Engineer: The target is a group-specific protein, and the sequence may cover just one domain of it: MIPAQVQVSIDEKAVQKFIEGELEKQINQQLLLVDINKLSELTCMSVRYLEEEILRDPRIRVHERKKNRKRWWLAQPTFKAIEEIVSEW
The starting binder is a nanobody of 119 residues: QVQLQESGGGLVQAGGSLRLSCAASGITDDYPLMAWYRQTPGKQRERIAIINFLGNTRYVDSVKGRFTISRDDAKNTMYLQMNSLIPEDTAVYYCNLELVGITEFENFWGRGTQVTVSS

Co-folded model of the target and the binder:
């Protein structure tokens, strides 16, 4: 067990790396996920349209997460990708 | 700081029209969902119209064809055009903004404007 006080006072580069590591853990653990119904609500696209025209795009599939037969998407990057797809129309 | 301010409510006869406005300030996210809700006494607040960052809209069946949500991005203002009003439309109307945050959805509300439709 290393006291946090000692780690903070040792080296500026070490402190920066520690803070960056803790922020990455919090960001990854706390990223907002949305399911298909929330996507339909936020985009005003039907579930069928999303499945057929949007969610199969590789730019969207990279943000998909599956657990226990339920599908989720990372909210922010998925909306960015949807915006990019729609801009090509 | 996000702030929402409604205007345009009032008393109108059945068959008449009103246009509600919701001026928004302090929006920092690129993907807002904007909505109008209404609430009658003794009932839960109902979302009746939405418009999203793509410009797509949805309405509940009871207002479809009579109400139109729109927005003017240059003015950061959302509108609800209410036509063919009936007494059942009498309610307090609320402007809502939902932002997609990193860790949570963030919801902001106006204080509401009363719409009263007389027969």
């Amino acid at each position: 067990m290393i006291p946090a006080q000692v780690q903070v006072s040792i080296d500026e580069k070490a402190v920066q790396k520690f803070i960056e590591g803790e922020l990455e853990k919090q960001i990854n653990q706390q990223l907002l996920l949305v399911d298909i119904n929330k996507l339909s609500e936020l985009t005003c696209m039907s579930v069928r349209y999303l499945e057929e025209e949007i969610l199969r795009d590789p730019r969207i599939r990279v943000h998909e997460r599956k657990k226990n037969r339920k599908r989720w998407w990372l909210a922010q990057p998925t909306f960015k990708a949807i915006e990019e797809i729609v801009s090509e129309w | 700081q996000v702030q929402l301010q409604e205007s345009g409510g009032g008393l109108v006869q059945a068959g008449g029209s009103l246009r509600l406005s919701c001026a928004a300030s302090g929006i920092t996210d690129d993907y807002p969902l904007m909505a109008w809700y209404r609430q009658t006494p003794g009932k839960q607040r109902e979302r009746i119209a939405i418009i999203n960052f793509l410009g797509n809209t949805r309405y509940v069946d009871s207002v479809k064809g009579r109400f139109t949500i729109s927005r003017d991005d240059a003015k950061n203002t959302m509108y609800l055009q209410m036509n063919s009003l009936i007494p059942e439309d009498t309610a307090v109307y609320y402007c809502n903004l939902e932002l997609v945050g990193i860790t949570e959805f963030e919801n902001f509300w106006g204080r509401g404007t009363q719409v009263t439709v007389s027969s």
Where does it sit, and how are residues counted?

Analyst: Numbering runs sequentially along each chain as shown, not by an antibody scheme. Every structure and every binding outcome discussed here is a computer prediction, not a laboratory measurement. The modelled site combines helix residues, such as the target's K38, E41, L42, Q76, F79 and K80, with loop residues, such as its L32, V34, C44 and M45. It is largely greasy, with charges around it. All three binder loops take part. CDR1 places Y31 on the target's F79 and K80, and L33 on its L42. CDR2 runs along L42 to M45 and also reaches F79 and V86. CDR3 covers L32, V34, K38 and Q76. Two salt bridges add to this: binder R47 with target E41, and binder E98 with target K38.

Engineer: Take Y31F in CDR1 first. What does the tyrosine do, and what happens without its hydroxyl?

Analyst: Y31 lies against the target's F79 and K80. The swap keeps the ring and removes only the hydroxyl. Predicted binding is reduced, so the starting design remains the current lead. The model does not place F31 with confidence, so there are no new contacts to read. The tyrosine's polar group may be useful beside K80, though no hydrogen bond is modelled there.

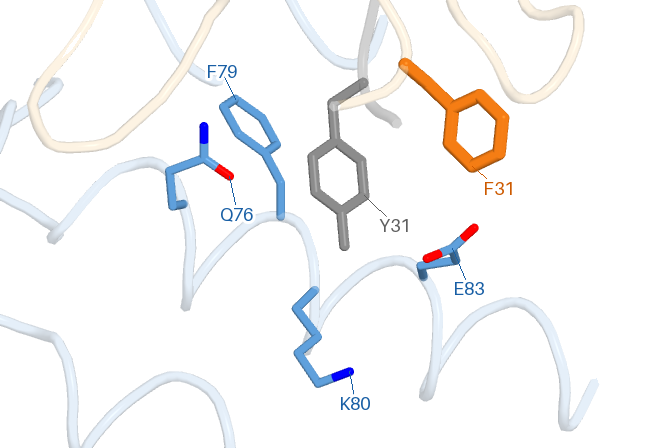
Y31F laid onto the earlier design's pose, with the old side chain in gray, the new one in orange and target residues Q76, F79, K80 and E83 in blue. In every panel, a dashed line is a polar contact in that particular model; only those that persist from model to model count as bonds in the text.

Engineer: Next is N56Y in CDR2. What would the asparagine give up?

Analyst: N56 touches the target's C44, and its side chain hydrogen-bonds to the backbone of T43. The variant outperforms the lead in silico, so Y56 is carried forward. The hydrogen bond disappears, but Y56 now covers both C44 and M45. V100, in CDR3, loses its contact with the target's Q76 side chain. A likely reason for the gain is that a large aromatic ring suits this greasy patch better than a small polar group.

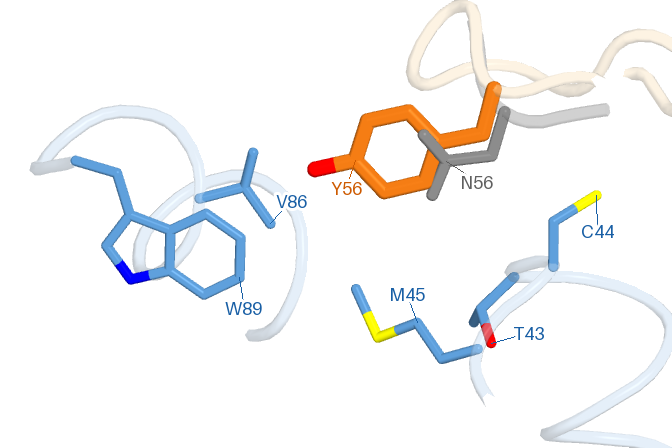
N56Y beside target residues T43, C44, M45, V86 and W89.

Engineer: E104G swaps a charged CDR3 residue for the smallest one. Does E104 touch much?

Analyst: Very little: it only grazes the target's L32. Even so, predicted affinity decreases sharply, and the lead stands. No reliable placement emerges for G104. That faint contact does not explain so large a drop. Glycine may loosen the loop, but this is only an inference.

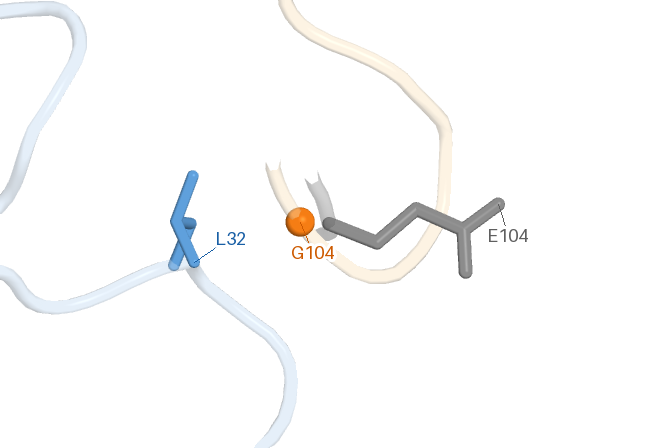
E104G laid onto the earlier design's pose, near target residue L32.

Engineer: Now a triple variant: Y56L, G101L and F105N. What are the three old residues doing?

Analyst: Y56 covers the target's C44 and M45. G101 makes slight contact with L32 and Q76. F105 is the busiest, sitting among L32, V34, K38 and L42. The modelled interaction gets much weaker, and all three swaps are dropped. None of the new side chains can be placed with confidence. The blame cannot be divided, but putting polar asparagine where F105 meets greasy residues is a plausible contributor.

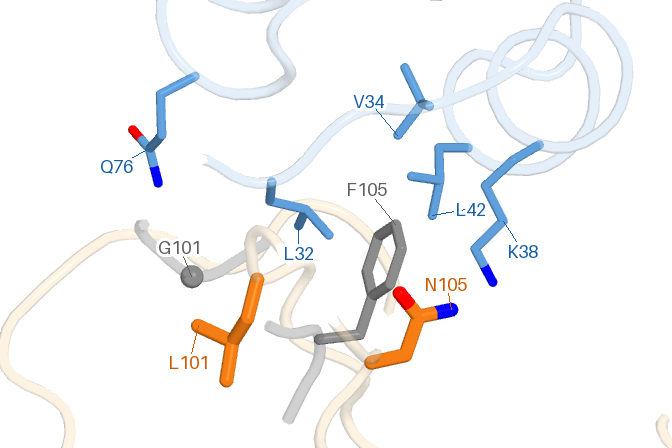
F105N and G101L laid onto the earlier design's pose, with target residues L32, V34, K38, L42 and Q76.

Engineer: Another triple: L33W, T103W and F105Q. That adds two tryptophans but removes the phenylalanine.

Analyst: L33 rests on the target's L42, T103 on its Q30, and F105 on the same four residues as before. This variant underperforms the lead in silico by a wide margin, so nothing is kept. The model offers no dependable new contacts. F105 again gives way to a polar side chain, which may hurt, but the tryptophans could be just as responsible.

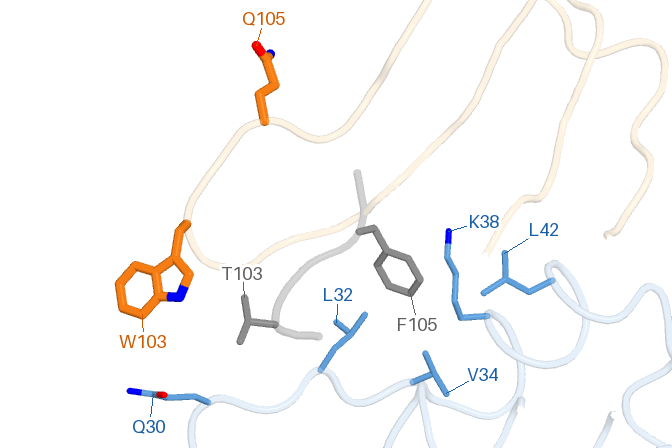
F105Q and T103W laid onto the earlier design's pose, with target residues Q30, L32, V34, K38 and L42.

Engineer: What about Y31E, I50V and I102L together?

Analyst: In the current lead, Y31 touches the target's Q76 as well as F79 and K80. I50 meets C44. I102 pairs with L32 backbone to backbone. Predicted binding is far weaker with the three swaps, and the lead is unchanged. The variant's contacts cannot be read reliably. I50V and I102L are mild changes on paper, so Y31E, which trades an aromatic ring for a charge beside F79, is a reasonable suspect. The variant does not isolate it.

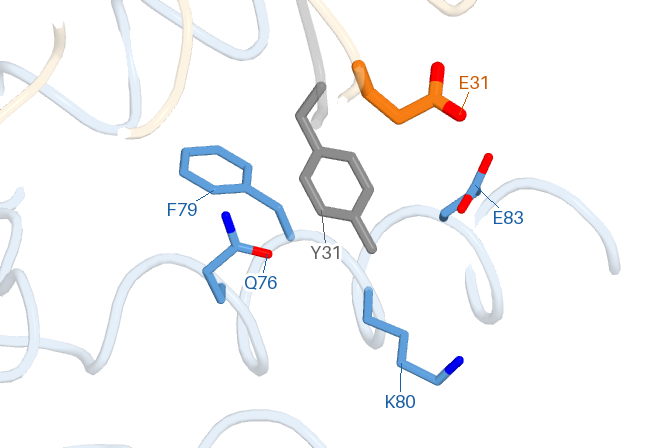
Y31E laid onto the earlier design's pose, with target residues Q76, F79, K80 and E83.

Engineer: Then three CDR2 swaps: I50T, Y56K and R58K. The last one keeps its positive charge.

Analyst: I50 and Y56 both lie on the target's C44, and Y56 also covers M45. R58 touches C44 too, and its side chain hydrogen-bonds to the backbone of C44 and M45. Predicted affinity falls heavily, and the lead keeps all three old residues. No confident arrangement is available for the new ones. Together the swaps make a greasy patch more polar, which probably suits it poorly, though their effects cannot be separated.

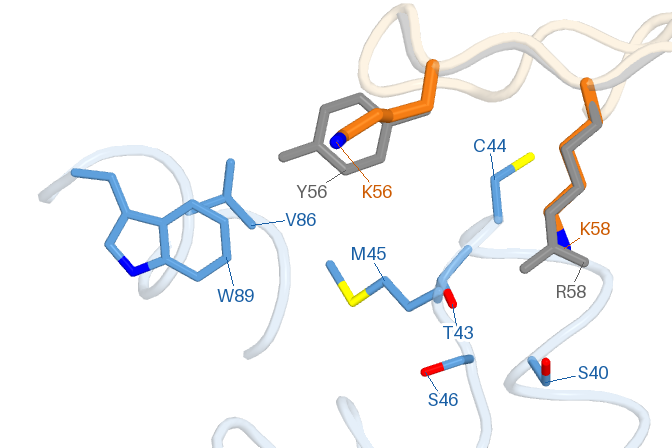
R58K and Y56K laid onto the earlier design's pose, with target residues S40, T43, C44, M45, S46, V86 and W89.

Engineer: L33V, I102Q and T103Y come next. Which contacts are at stake?

Analyst: L33 touches the target's L42, I102 holds the backbone pairing with L32, and T103 lies on Q30. The modelled interaction gets stronger, and all three swaps join the current lead. Strikingly, each position keeps its contact: V33 with L42, Q102 with L32 through the backbone, and Y103 with Q30. L54, in CDR2, also gains a contact with the target's E83. Tyrosine offers more surface to Q30 than threonine does, which may help, but the credit belongs to the set.

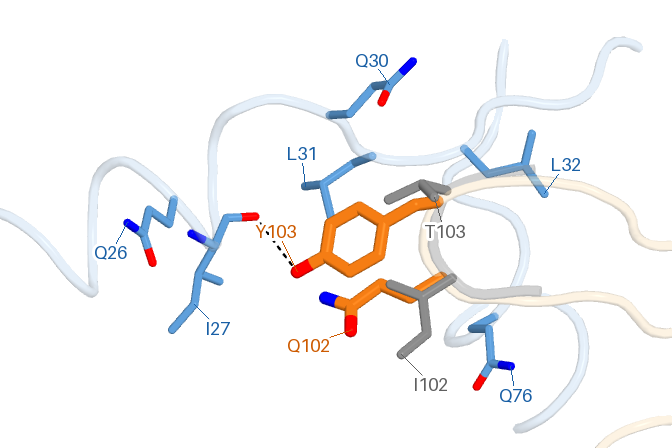
I102Q and T103Y beside target residues Q26, I27, Q30, L31, L32 and Q76.

Engineer: So the lead now carries V33, Y56, Q102 and Y103. Does Y56M, which is greasy but not aromatic, hold up?

Analyst: Y56 still covers the target's C44 and M45. With methionine there, predicted binding is reduced, and Y56 stays. The contacts alone would not suggest this, because M56 keeps C44 and M45 and adds W89. The likelier loss is the tyrosine's aromatic ring, its hydroxyl, or both.

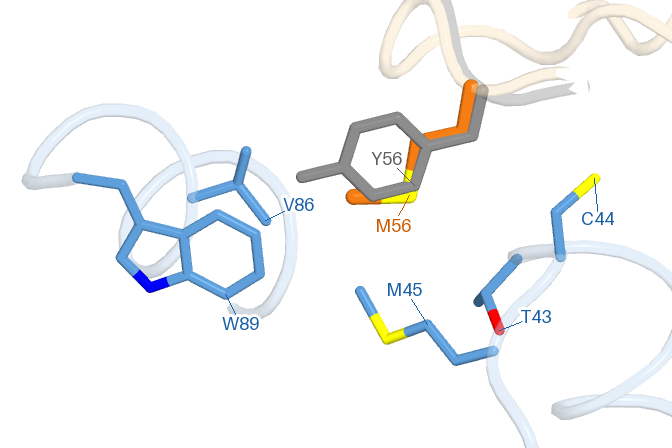
Y56M beside target residues T43, C44, M45, V86 and W89.

Engineer: V100K puts a charge in the middle of CDR3. What is V100 touching?

Analyst: Its side chain lies on the target's F79, while its backbone hydrogen-bonds to Q76. The variant does much worse in silico, and the lead keeps V100. K100 has no trustworthy placement. A charged lysine is probably a poor replacement for a small greasy side chain against F79.

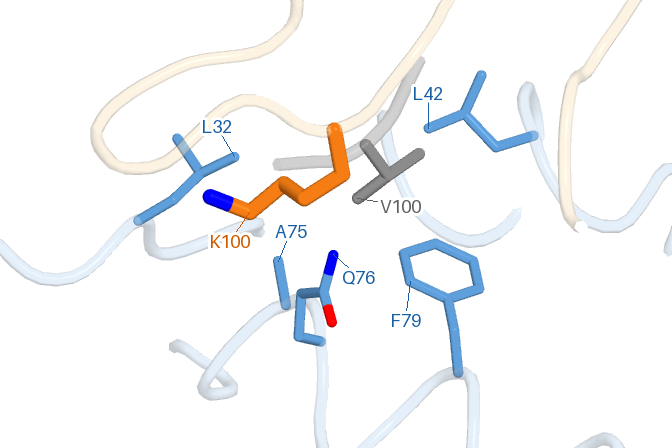
V100K laid onto the earlier design's pose, with target residues L32, L42, A75, Q76 and F79.

Engineer: N52E is a small change in size. What is the asparagine's role in CDR2?

Analyst: Its side chain hydrogen-bonds to the backbone of the target's L42 and T43, and it also touches T43. Predicted affinity drops by a large amount, so N52 remains. The model gives E52 no secure position. Glutamate replaces a neutral amide with a negative charge, and it probably cannot stand in for those hydrogen bonds.

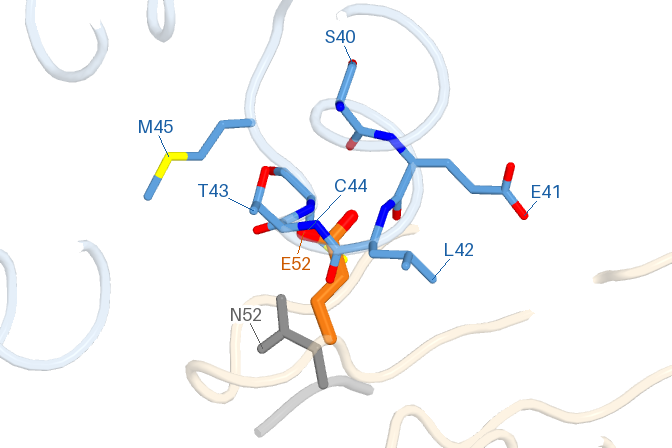
N52E laid onto the earlier design's pose, with target residues S40, E41, L42, T43, C44 and M45.

Engineer: Consider F53Y, V100L and Q102L as a set.

Analyst: F53 and V100 both touch the target's F79, V100's backbone also bonds to Q76, and Q102 pairs with L32 through the backbone. Predicted binding is weaker, and the lead does not change. Here the whole pose differs. Y53 now meets the target's E64, R65 and K66, with a hydrogen bond to E64. L100 touches L33, K67 and W72 of the target, and its backbone bonds to K67. L102 has no steady partner. With the binder sitting elsewhere, the result says little about any one swap at the original site.

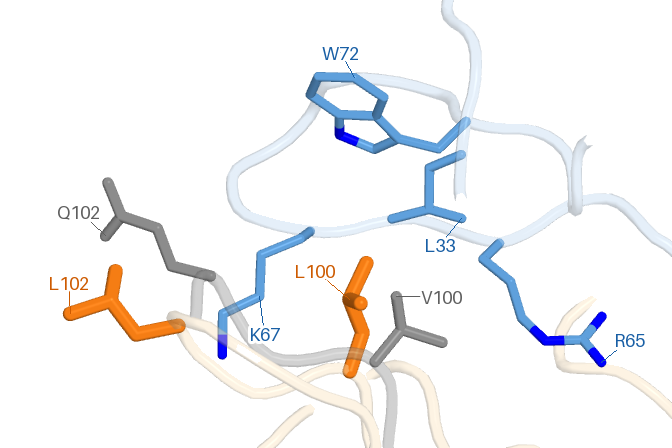
V100L and Q102L in the new pose, with the old binder laid onto it and target residues L33, R65, K67 and W72.

Engineer: G101H adds a ring where there was no side chain. Does G101 have contacts to lose?

Analyst: Only faint ones, with the target's L32 and Q76. The modelled interaction nevertheless becomes far weaker, and G101 is retained. H101 shows the same faint contacts, so they do not explain the result. The position may simply have little tolerance for bulk.

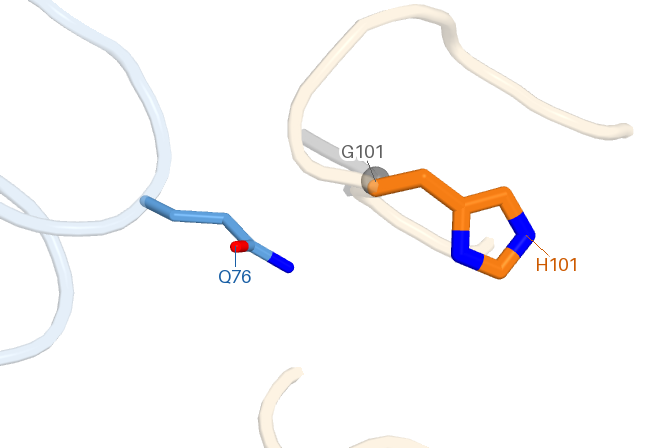
G101H beside target residue Q76.

Engineer: R58L, Y103D and F105R are next, touching both CDR2 and CDR3.

Analyst: R58 lies on the target's C44, and its side chain hydrogen-bonds to the backbone of M45. Y103 covers Q30, and F105 fills its usual place among L32, V34, K38 and L42. Predicted binding is greatly reduced, and none of the swaps is kept. The new residues cannot be located with confidence. One plausible factor is F105R, which puts a positive charge near the target's K38, but three changes at once leave that unproven.

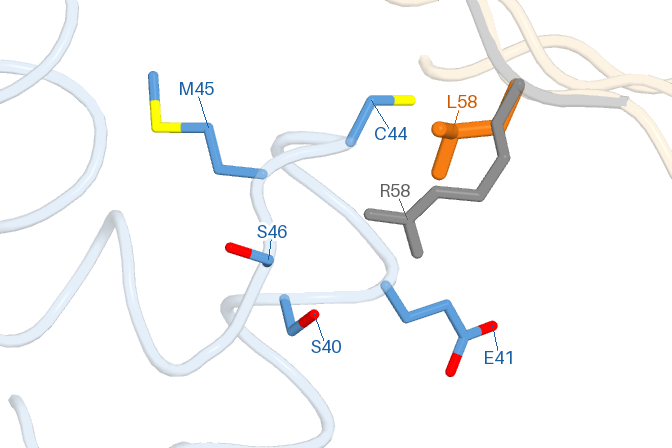
R58L laid onto the earlier design's pose, with target residues S40, E41, C44, M45 and S46.

Engineer: Back to position 104, with E104L. Would a greasy side chain suit L32 better?

Analyst: E104 still only brushes the target's L32. Leucine there underperforms in silico, and E104 stays. L104 brushes L32 in the same way, so the contacts offer no explanation. Both swaps tried here remove the negative charge, which may matter for reasons the contacts do not show.

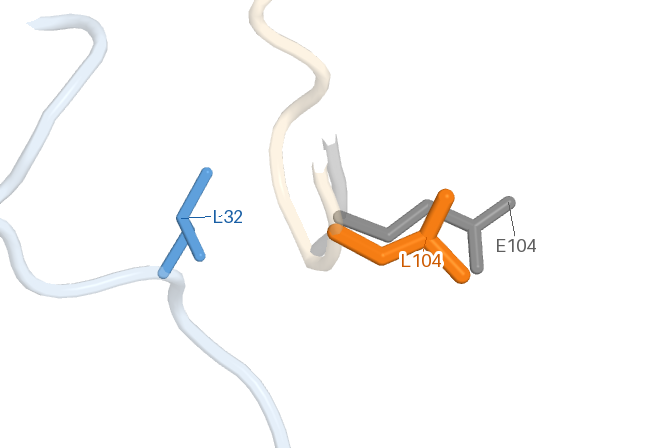
E104L beside target residue L32.

Engineer: V33I, N52L and F53I would make three positions uniformly aliphatic. What do they do now?

Analyst: V33 touches the target's L42. N52 hydrogen-bonds through its side chain to the backbone of L42 and T43, and touches T43. F53 lies on F79. Predicted affinity decreases severely, and the lead is untouched. No reliable contacts can be assigned to the variant. Leucine cannot make N52's side-chain hydrogen bonds, which likely contributes, though the other two swaps may too.

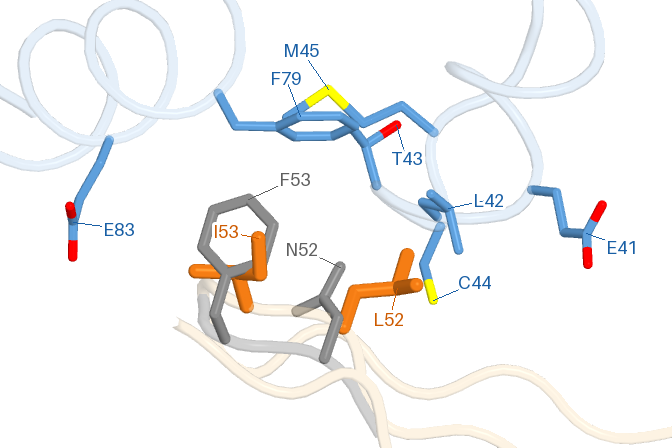
N52L and F53I laid onto the earlier design's pose, with target residues E41, L42, T43, C44, M45, F79 and E83.

Engineer: R58Y tests the arginine alone. Tyrosine worked next door at 56, so does it suit 58?

Analyst: R58 lies on the target's C44 and hydrogen-bonds through its side chain to M45's backbone. Predicted binding is much weaker with tyrosine, so R58 stays. Y58 is not placed with confidence. Tyrosine is polar but uncharged, and it probably does not replace the arginine's hydrogen bonding.

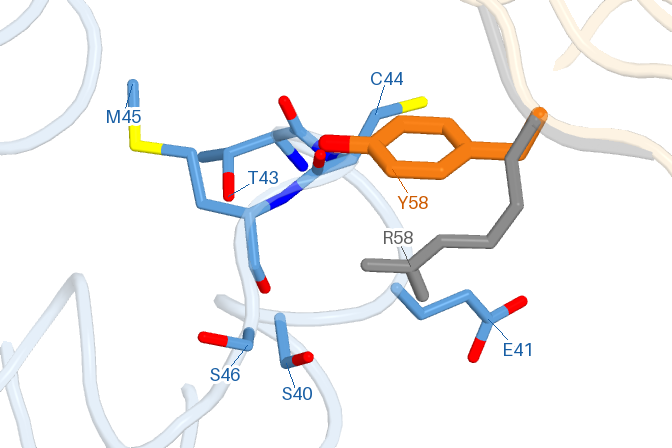
R58Y laid onto the earlier design's pose, with target residues S40, E41, T43, C44, M45 and S46.

Engineer: And F53W, one aromatic for a larger one?

Analyst: F53 rests on the target's F79. Tryptophan outperforms it in silico, and W53 enters the lead. It keeps the contact with F79, while N52 no longer touches T43's side chain but keeps its hydrogen bonds to the backbone of L42 and T43. The broader aromatic surface against F79 is the likely benefit.

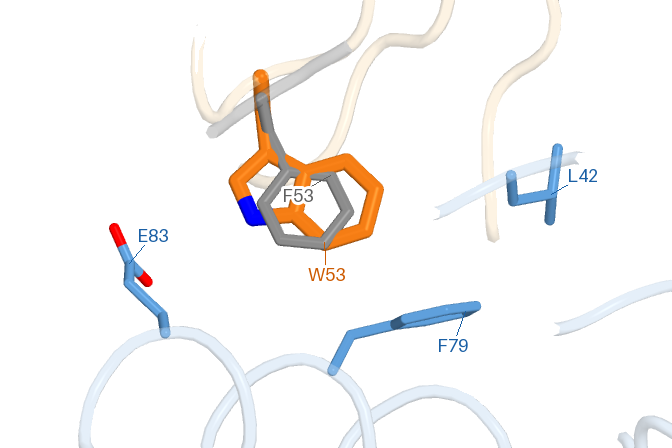
F53W beside target residues L42, F79 and E83.

Engineer: Which design is best overall, then?

Analyst: It is the one carrying L33V, F53W, N56Y, I102Q and T103Y. Its predicted binding is far stronger than the starting design's, though the modelled interface is only moderately confident, and whether it really binds is unknown. The sequence is: QVQLQESGGGLVQAGGSLRLSCAASGITDDYPVMAWYRQTPGKQRERIAIINWLGYTRYVDSVKGRFTISRDDAKNTMYLQMNSLIPEDTAVYYCNLELVGQYEFENFWGRGTQVTVSS

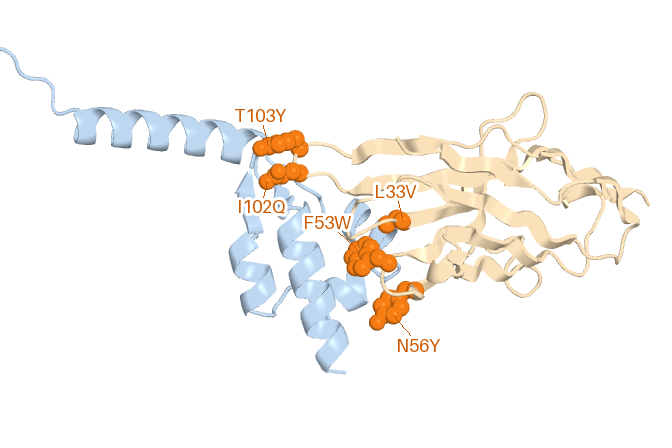
The whole final complex, with the target in pale blue, the binder in pale orange and the side chains that differ from the start as orange spheres.

Engineer: What does this target want from a binder?

Analyst: The predictions favor aromatic side chains over its greasy patches. Tryptophan at 53 faces F79, and tyrosine at 56 covers C44 and M45, where asparagine and methionine both do less well. Tyrosine at 31 is preferred to phenylalanine, so its hydroxyl seems worth keeping. F105 sits among L32, V34, K38 and L42. Every polar or charged replacement there comes with a large predicted loss, but always alongside other swaps.

Hydrogen bonding matters along the stretch from S40 to M45. The predictions favor asparagine at 52 and arginine at 58, and the single swaps N52E and R58Y both cost a great deal. At 100, they favor a small greasy residue over lysine. They also favor leaving G101 and E104 alone, although the contacts do not show why. V33, Q102 and Y103 are supported only as a group. The salt bridges from R47 to the target's E41 and from E98 to its K38 persist in the final model, but no variant tests them.

What to avoid, on these predictions, is a charge facing F79, the loss of side-chain hydrogen bonds at 52 or 58, and the assumption that more contacts mean stronger binding: Y56M gains one and is still predicted to be weaker.